Side-chain substitutions in a nanobody against nitrogen regulatory protein P-II

The target is a bacterial nitrogen regulatory protein P-II, from a family of signalling proteins that help control nitrogen metabolism.

Target sequence: MQMLVIVLNRIEKLNDLLLELSNNNIVTGTIIDSSGMAKTLVDFYPNSLLFGSLRTILGENRPFNKTIFIVLPDEKVPLAMECVRKVSSEINGENVGVMFTIPVNHFESLNIQGS

Starting nanobody: EVQLVESGGGLVQPGGSLRLSCAASGRTSRLHAMAWFRQAPGQEREFVAGIILSDGRTLYADSVRGRFTNSRDNSKNTLYLQMNSLRAEDTAVYYCAALVFNIIGGGEDPHIYIYWGQGTLVTVSS

Folding the sequences together gives this model.
């Protein structure tokens, strides 16, 4: 078991990524809102001269990204990563995002109280 | 896969009411949430209301809170939007959308929804 982590900075392509994963029967995973370190520094230190330049660059446009966690059997990880590569290859320019895998030593589904 | 079909749009006077329906068919057992979005001419799609299918929790845009009610019929995989006290600014094409992935925050973002209906027009005019 591995967890594929995808940090997608180009959220306009999120729908395409989720569709590609779904078409390949990868339909489990968790999506969270996330923000980069630059935004965190600007938000926590609003009076800093060092981060004043970052505030100007960020302006009214917050840098959004989404972080996706997908726990997969090892044999499915290459397919999932290919889905990400396919969608990301359709994007011109930089700052698309990153992906990485980490080993999952133990995995179990938690039961909620039955009804 | 999943097909979404909206119905119930039409012309209504300000202050009136309308009920939209969204029928879901296909592999609906994997859906995590369903939502209504709307799009007025020249604007981006905006979130209206959503529901988590496992527990029935609902979320509303501030502009419709207290006027619109989201509900569902589990036996028919149908999502309803009861729209009361309609205003001219509610005029839009209303879309039903669905997502399969779990979400923590950001459920109002249209980019996470994979399945979309064709839309139904609601016109609020005197």
């Amino acid at each position: 078991m591995q967890m594929l982590v995808i940090v997608l900075n180009r959220i306009e392509k999120l729908n395409d990524l989720l569709l590609e994963l779904s078409n390949n029967n990868i339909v489990t995973g968790t999506i969270i809102d996330s923000s980069g370190m630059a935004k965190t520094l600007v938000d926590f230190y609003p009076n800093s001269l060092l981060f004043g330049s970052l505030r100007t660059i960020l302006g009214e446009n917050r840098p959004f990204n989404k972080t996706i966690f997908i726990v997969l059997p090892d044999e499915k990880v290459p397919l999932a990563m290919e889905c990400v590569r396919k969608v990301s290859s359709e994007i011109n320019g930089e700052n698309v995002g990153v992906m990485f895998t980490i080993p999952v030593n133990h995995f179990e589904s938690l039961n909620i109280q039955g009804s | 896969e999943v097909q979404l079909v909206e119905s119930g749009g039409g012309l209504v006077q300000p202050g009136g009411s309308l009920r939209l329906s969204c029928a879901a068919s296909g592999r609906t057992s994997r859906l995590h949430a369903m939502a209504w979005f709307r799009q007025a001419p020249g604007q981006e799609r905006e979130f209206v209301a959503g529901i988590i299918l496992s527990d029935g929790r609902t979320l509303y845009a501030d502009s419709v809170r207290g006027r619109f009610t989201n509900s569902r019929d589990n036996s028919k995989n149908t999502l309803y939007l009861q729209m009361n006290s309609l205003r001219a600014e509610d005029t839009a094409v209303y879309y039903c959308a669905a997502l399969v992935f779990n979400i923590i925050g950001g459920g109002e973002d249209p980019h996470i929804y994979i399945y979309w209906g064709q839309g139904t027009l609601v016109t609020v005019s005197s």

The site comprises a target helix bearing L14, N15, L18, L19 and S22, a loop from N25 to G29, and a strand from T30 to D33, with K66 nearby. The nanobody meets it mostly through CDR3, where binder N102 and I104 pair backbone to backbone with target G29 and I31. Numbering is sequential along each chain and follows no antibody scheme. Nothing here is measured: structures and outcomes alike are predictions.

Variant 1. G105K and I114L change two CDR3 residues of the starting design: a glycine that grazes target D33, and an isoleucine resting on target L18 and L19. Per the model, binding moves downward. No reliable pose emerges, so the cost of replacing a flexible glycine cannot be separated from that of reshaping the helix contact. The starting design remains the running best.

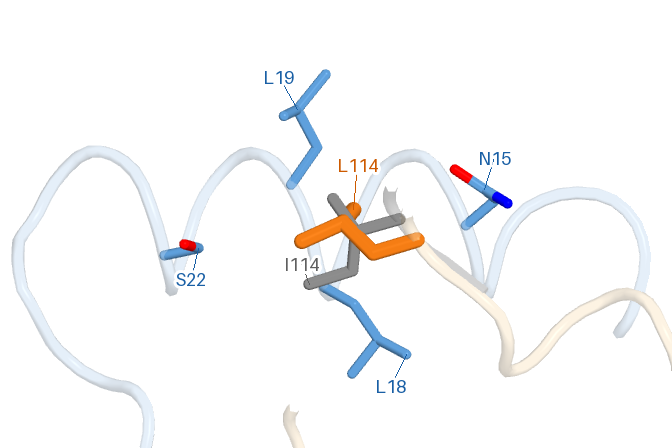
I114L beside target N15, L18, L19 and S22, with the old side chain gray, the new one orange and target residues blue. In every panel, a dashed line is a polar contact in that particular model; the text follows the consensus of the predictions, so the two can differ.

Variant 2. V100I adds a carbon to a CDR3 valine that lies against V27 in the target loop. The substitution is predicted to make the nanobody bind about as well as before. Isoleucine keeps the V27 contact and also reaches target S22, so there seems to be room for it, though the extra contact brings no evident gain. The running best is unchanged.

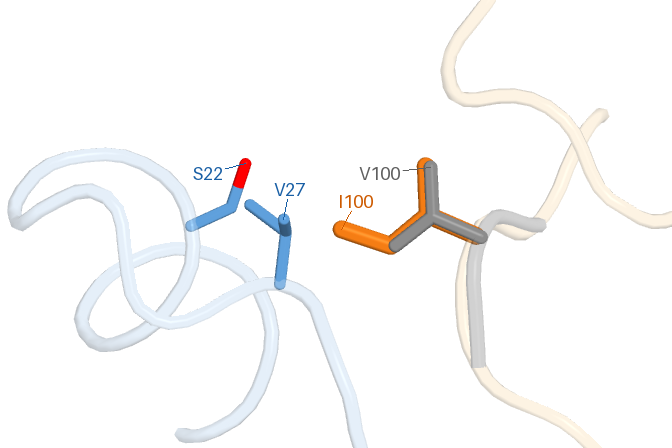
V100I with target S22 and V27.

Variant 3. V100L tries leucine against target V27, while Y113W enlarges a CDR3 residue whose backbone hydrogen-bonds to target N15. The computed effect on binding, judged against the running best, is a reduction, and both are dropped. The model cannot place this variant with confidence. Losing the beta branch at 100 or adding bulk at 113 could each be responsible.

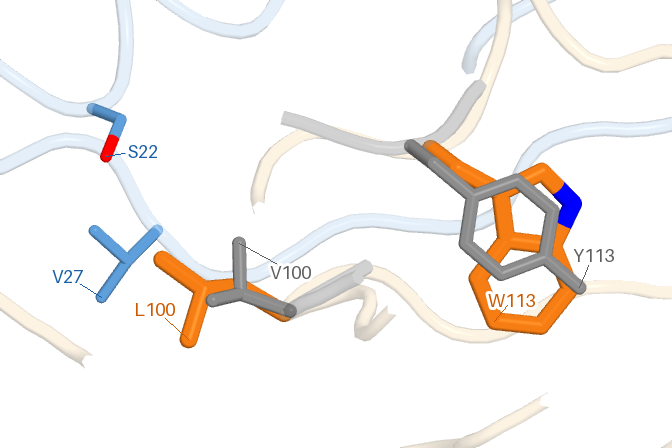
The V100L and Y113W variant, with target S22 and V27.

Variant 4. G106D puts an acid on a CDR3 glycine whose backbone bonds to target D33, and Y115F removes the hydroxyl from a tyrosine that only brushes target S22. We'd expect binding to be weaker than the running best's, so neither is kept. The pose is uncertain. An aspartate might be repelled by target D33 or restrict the loop, but its effect is not isolated.

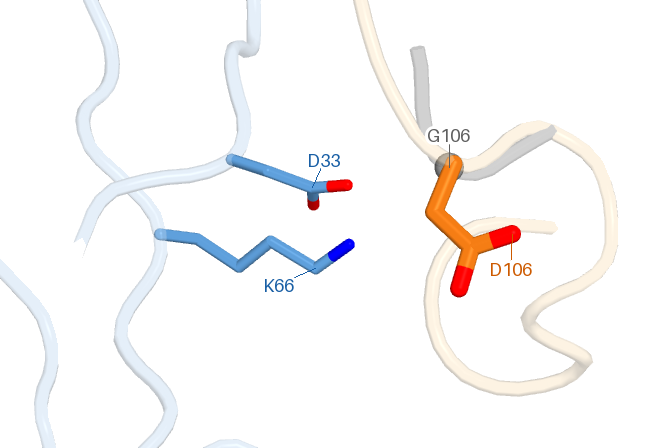
G106D overlaid on the earlier design's pose, near target D33 and K66.

Variant 5. H111F replaces a CDR3 histidine that sits against target I11, E12 and L14 and makes a backbone-to-backbone hydrogen bond with target N15. Modelled binding falls relative to the running best, and histidine stays. With no trustworthy pose, I can only suggest that a larger, wholly nonpolar ring fits poorly at this partly polar entrance to the helix.

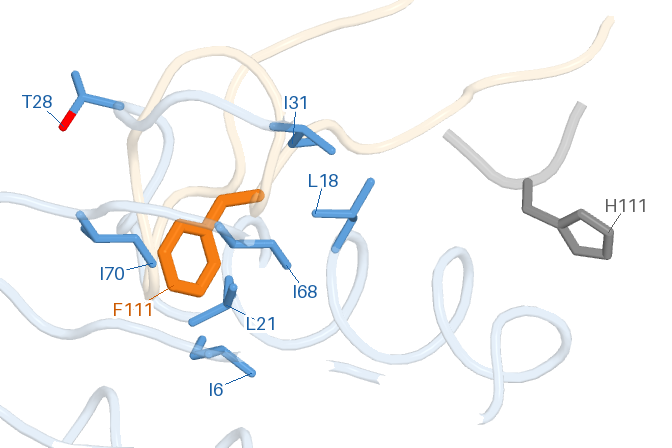
H111F overlaid on the earlier design's pose, with target residues including L18, L21, T28 and I31.

Variant 6. H111L swaps the same histidine, beside target I11, E12 and L14, for an aliphatic side chain. The prediction is that it makes the nanobody bind much the same, and it is not adopted. Leucine retains a backbone bond to target N15 but gives up the packing. That packing therefore looks dispensable, and phenylalanine's problem may be shape more than lost polarity.

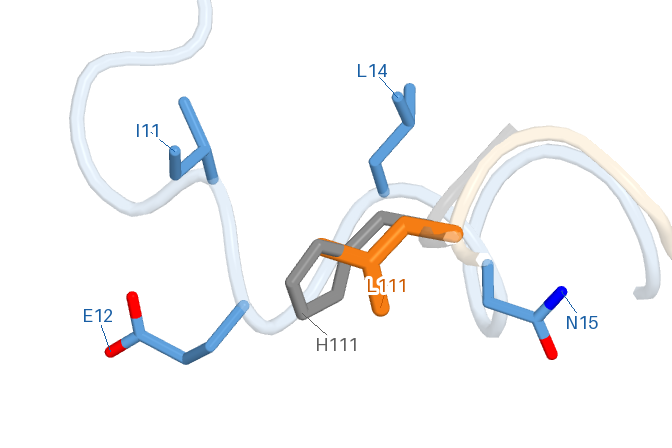
H111L with target I11, E12, L14 and N15.

Variant 7. F101W is combined with H111L, which again removes the histidine at the start of the target helix. Binder F101 lies at the centre of the site, touching target L18, V27, T28, G29 and I31. The predicted effect is a reduction in binding, and the pair is discarded. No dependable pose results. Since H111L alone is neutral, suspicion falls on the bulky tryptophan, or on the combination.

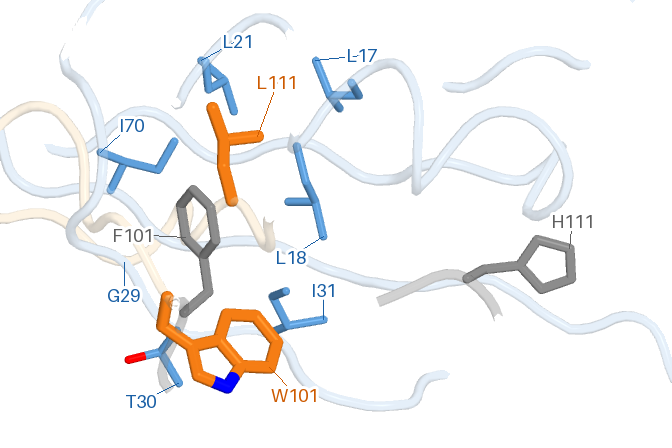
The F101W and H111L variant overlaid on the earlier design's pose, with target residues including L18, G29, T30 and I31.

Variant 8. V100Q makes the contact with target V27 polar, and N102I alters a residue that leans on target T30 while its backbone pairs with target G29 and I31. We'd expect weaker binding than the running best's, and neither goes forward. The model finds no convincing placement. Glutamine may suit the nonpolar V27 poorly, or isoleucine may crowd the paired backbones.

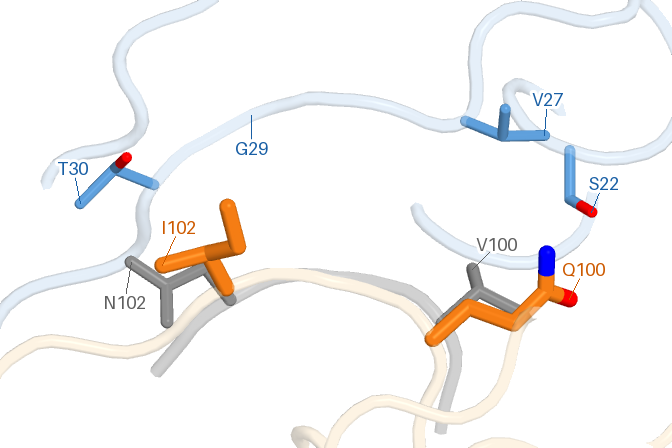
V100Q and N102I with target S22, V27, G29 and T30.

Variant 9. Y113W now comes alone, at the position that contacts target N15 through its backbone. Per the model, binding moves neither up nor down, so tyrosine stays. Tryptophan preserves that bond, although binder G106 loses its bond to target D33. This tolerance suggests that the loss in variant 3 comes from V100L, alone or in combination.

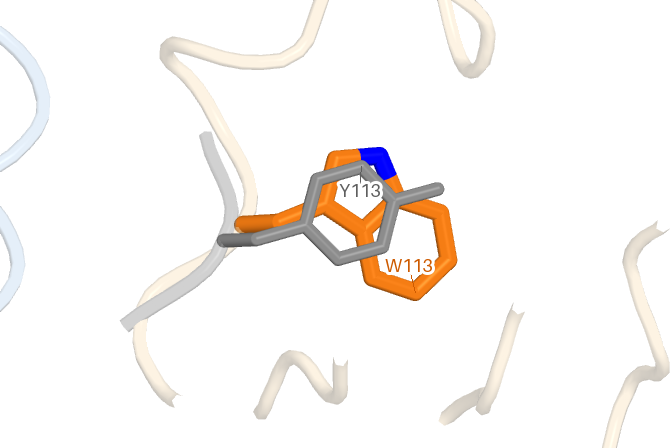
Y113W, with no target residue close enough to be drawn.

Variant 10. Y113S takes the ring away from that same tyrosine, whose backbone bonds to target N15. The substitution is predicted to make the nanobody bind worse, and it is set aside. There is no reliable pose, and the original backbone contact does not explain the loss. As tryptophan is tolerated, a large aromatic here may support the fold of CDR3 itself.

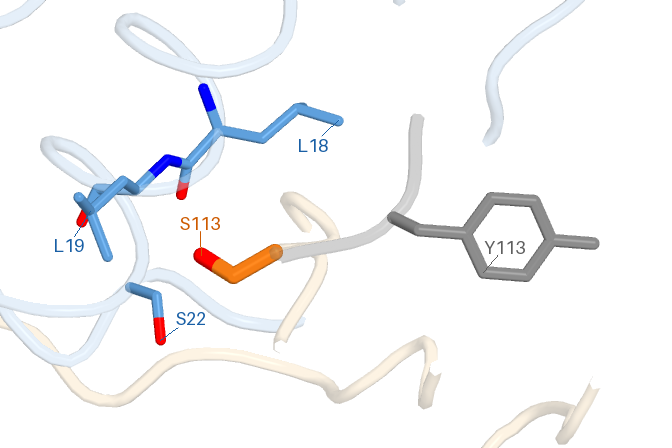
Y113S overlaid on the earlier design's pose, with target L18, L19 and S22.

Variant 11. I114A trims the side chain covering target L18 and L19 to a methyl group. The computed effect on binding is about neutral, and the running best stands. Alanine touches only L19, and the pose shifts. Binder N102 trades its backbone bond with target I31 for one with V27 and gains target T28, while binder V100 reaches target S22. Binder R30 and F101 lose target V27 and I31, respectively. The new contacts may offset the lost ones.

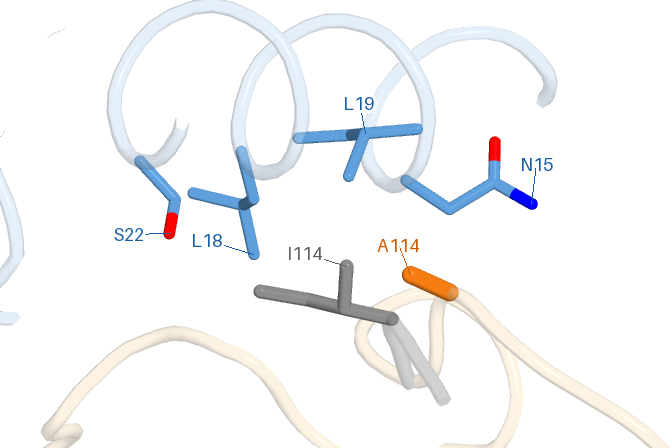
I114A with target N15, L18, L19 and S22.

Variant 12. F101Y adds a hydroxyl to the ring seated among target L18, V27, T28, G29 and I31. We'd expect binding to be stronger, and this variant becomes the running best. Tyrosine keeps all that packing and adds hydrogen bonds to the target backbone at L18, S22 and I26. Backbone groups often lack partners where a helix ends, and the hydroxyl probably satisfies them without disturbing the ring.

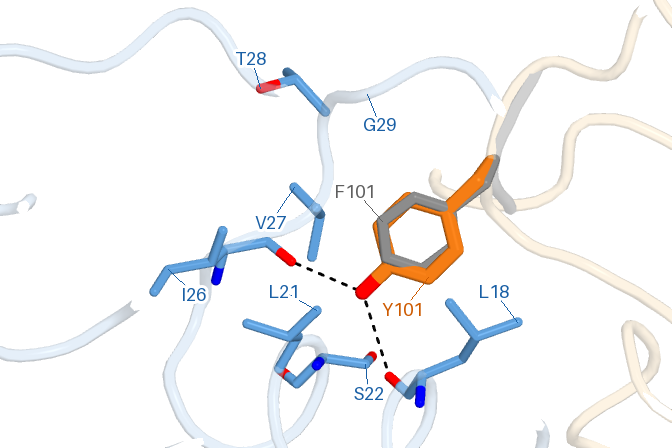
F101Y with target L18, L21, S22 and I26 through G29.

Variant 13. R30K, made on the Y101 design, changes a CDR1 arginine that now hydrogen-bonds to target N25 and the backbone of S22, besides lying against target V27. Modelled binding moves downward, so arginine is retained. Lysine only skims S22 and V27. The charge is the same, which suggests that the reach and broad hydrogen-bonding head of arginine are what count.

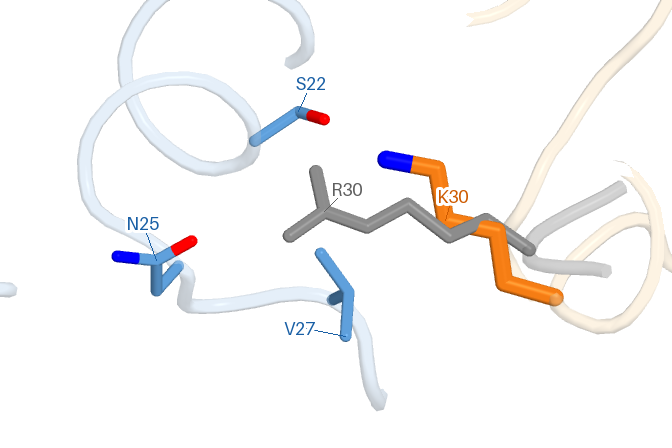
R30K with target S22, N25 and V27.

Variant 14. G106A adds a methyl group to the glycine whose backbone bonds to target D33. The model has it making the nanobody bind worse, and glycine stays. The D33 bond survives, but binder R30 loses its bond to target N25, and binder H111 and I114 lose touch with target I11 and L19, respectively. Glycine may permit a loop conformation that seats these other residues, which would also fit variant 4.

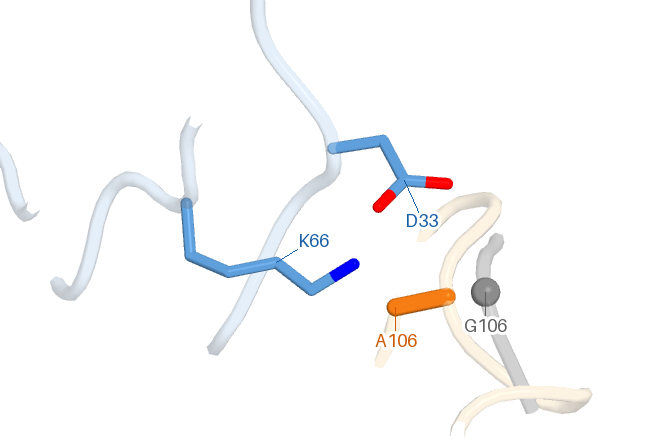
G106A with target D33 and K66.

Variant 15. V100I and I114M together alter the valine on target V27 and the isoleucine on target L18 and L19. The predicted effect on binding is a large improvement, and both join Y101 in the running best. Each new residue keeps its predecessor's partners; binder Y115 now rests on target L19, while binder R30 loses its bond to target N25. Flexible methionine may fit the leucines more closely. V100I was neutral in the starting design, but a contribution here cannot be excluded.

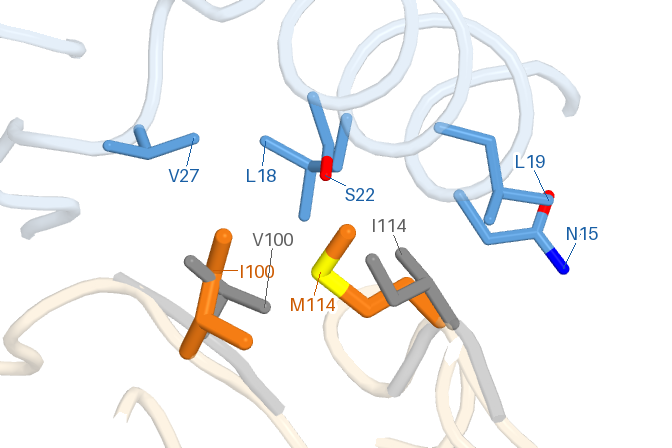
V100I and I114M with target N15, L18, L19, S22 and V27.

Variant 16. M114A cuts back the methionine spanning target L18 and L19. We'd expect binding to be far weaker than the running best's, so methionine is kept. Alanine holds only L18, and binder I103 loses target I31. New contacts from binder R27, H111 and I112 to target N25, E12 and I31, respectively, do not compensate. Since alanine earlier matched isoleucine, methionine probably supplies a fit that neither offers, though the backgrounds differ.

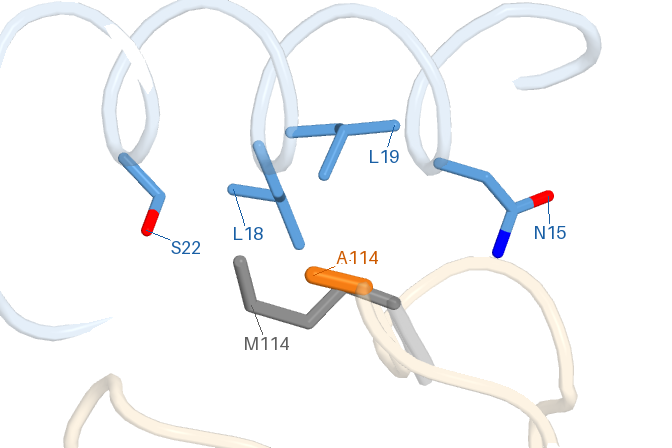
M114A with target N15, L18, L19 and S22.

Variant 17. Y101I removes the ring and hydroxyl lodged between the target's helix and loop, and G106R puts a long cation on a glycine now only lightly touching target D33 and K66. Per the model, binding drops steeply, and neither is adopted. No pose is dependable. Both positions have already appeared sensitive, so either substitution or both may be responsible.

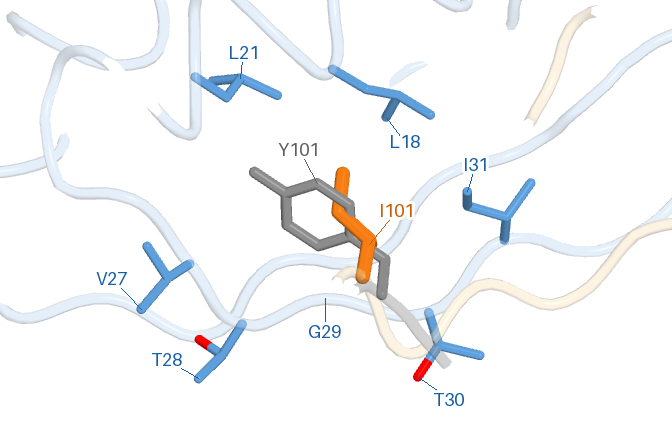
Y101I overlaid on the earlier design's pose, with target L18, L21 and V27 through I31.

The best design overall is variant 15, carrying V100I, F101Y and I114M. It is predicted to bind far better than the starting nanobody, with moderate confidence in the modelled interface.

Final nanobody: EVQLVESGGGLVQPGGSLRLSCAASGRTSRLHAMAWFRQAPGQEREFVAGIILSDGRTLYADSVRGRFTNSRDNSKNTLYLQMNSLRAEDTAVYYCAALIYNIIGGGEDPHIYMYWGQGTLVTVSS

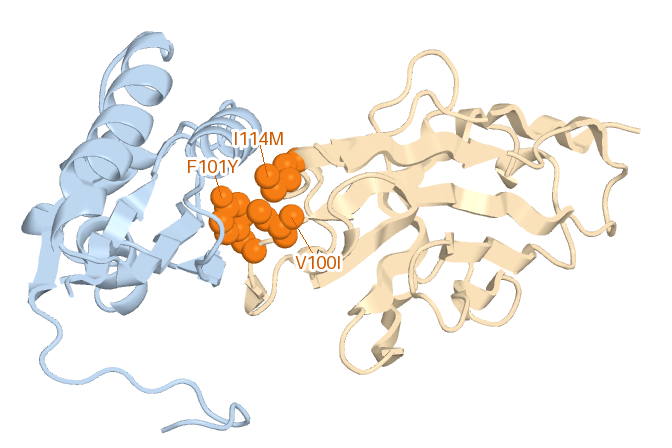
The whole final complex, with the target pale blue, the binder pale orange and the side chains from V100I, F101Y and I114M as orange spheres.

Against this target, the predictions favor a CDR3 that pairs with the exposed strand while covering the neighbouring helix. The clearest preferences are tyrosine at binder position 101, combining ring packing with hydrogen bonds to the target backbone, and methionine at 114, lying across target L18 and L19 with binder Y115 alongside. At 100 they favor a beta-branched hydrophobic residue, isoleucine or valine, against target V27. Binder N102 and I104 supply the backbone pairing and binder D109 forms a salt bridge with target K66, although none of these is tested alone.

Around that core, the predictions favor a binder with arginine at 30, glycine at 106, histidine or leucine at 111 and a large aromatic at 113. They argue against lysine at 30, alanine at 106, phenylalanine at 111, serine at 113 and trimming M114 to alanine. Tryptophan or isoleucine at 101, and leucine or glutamine at 100, also look worth avoiding, with less certainty because each appears only alongside another substitution.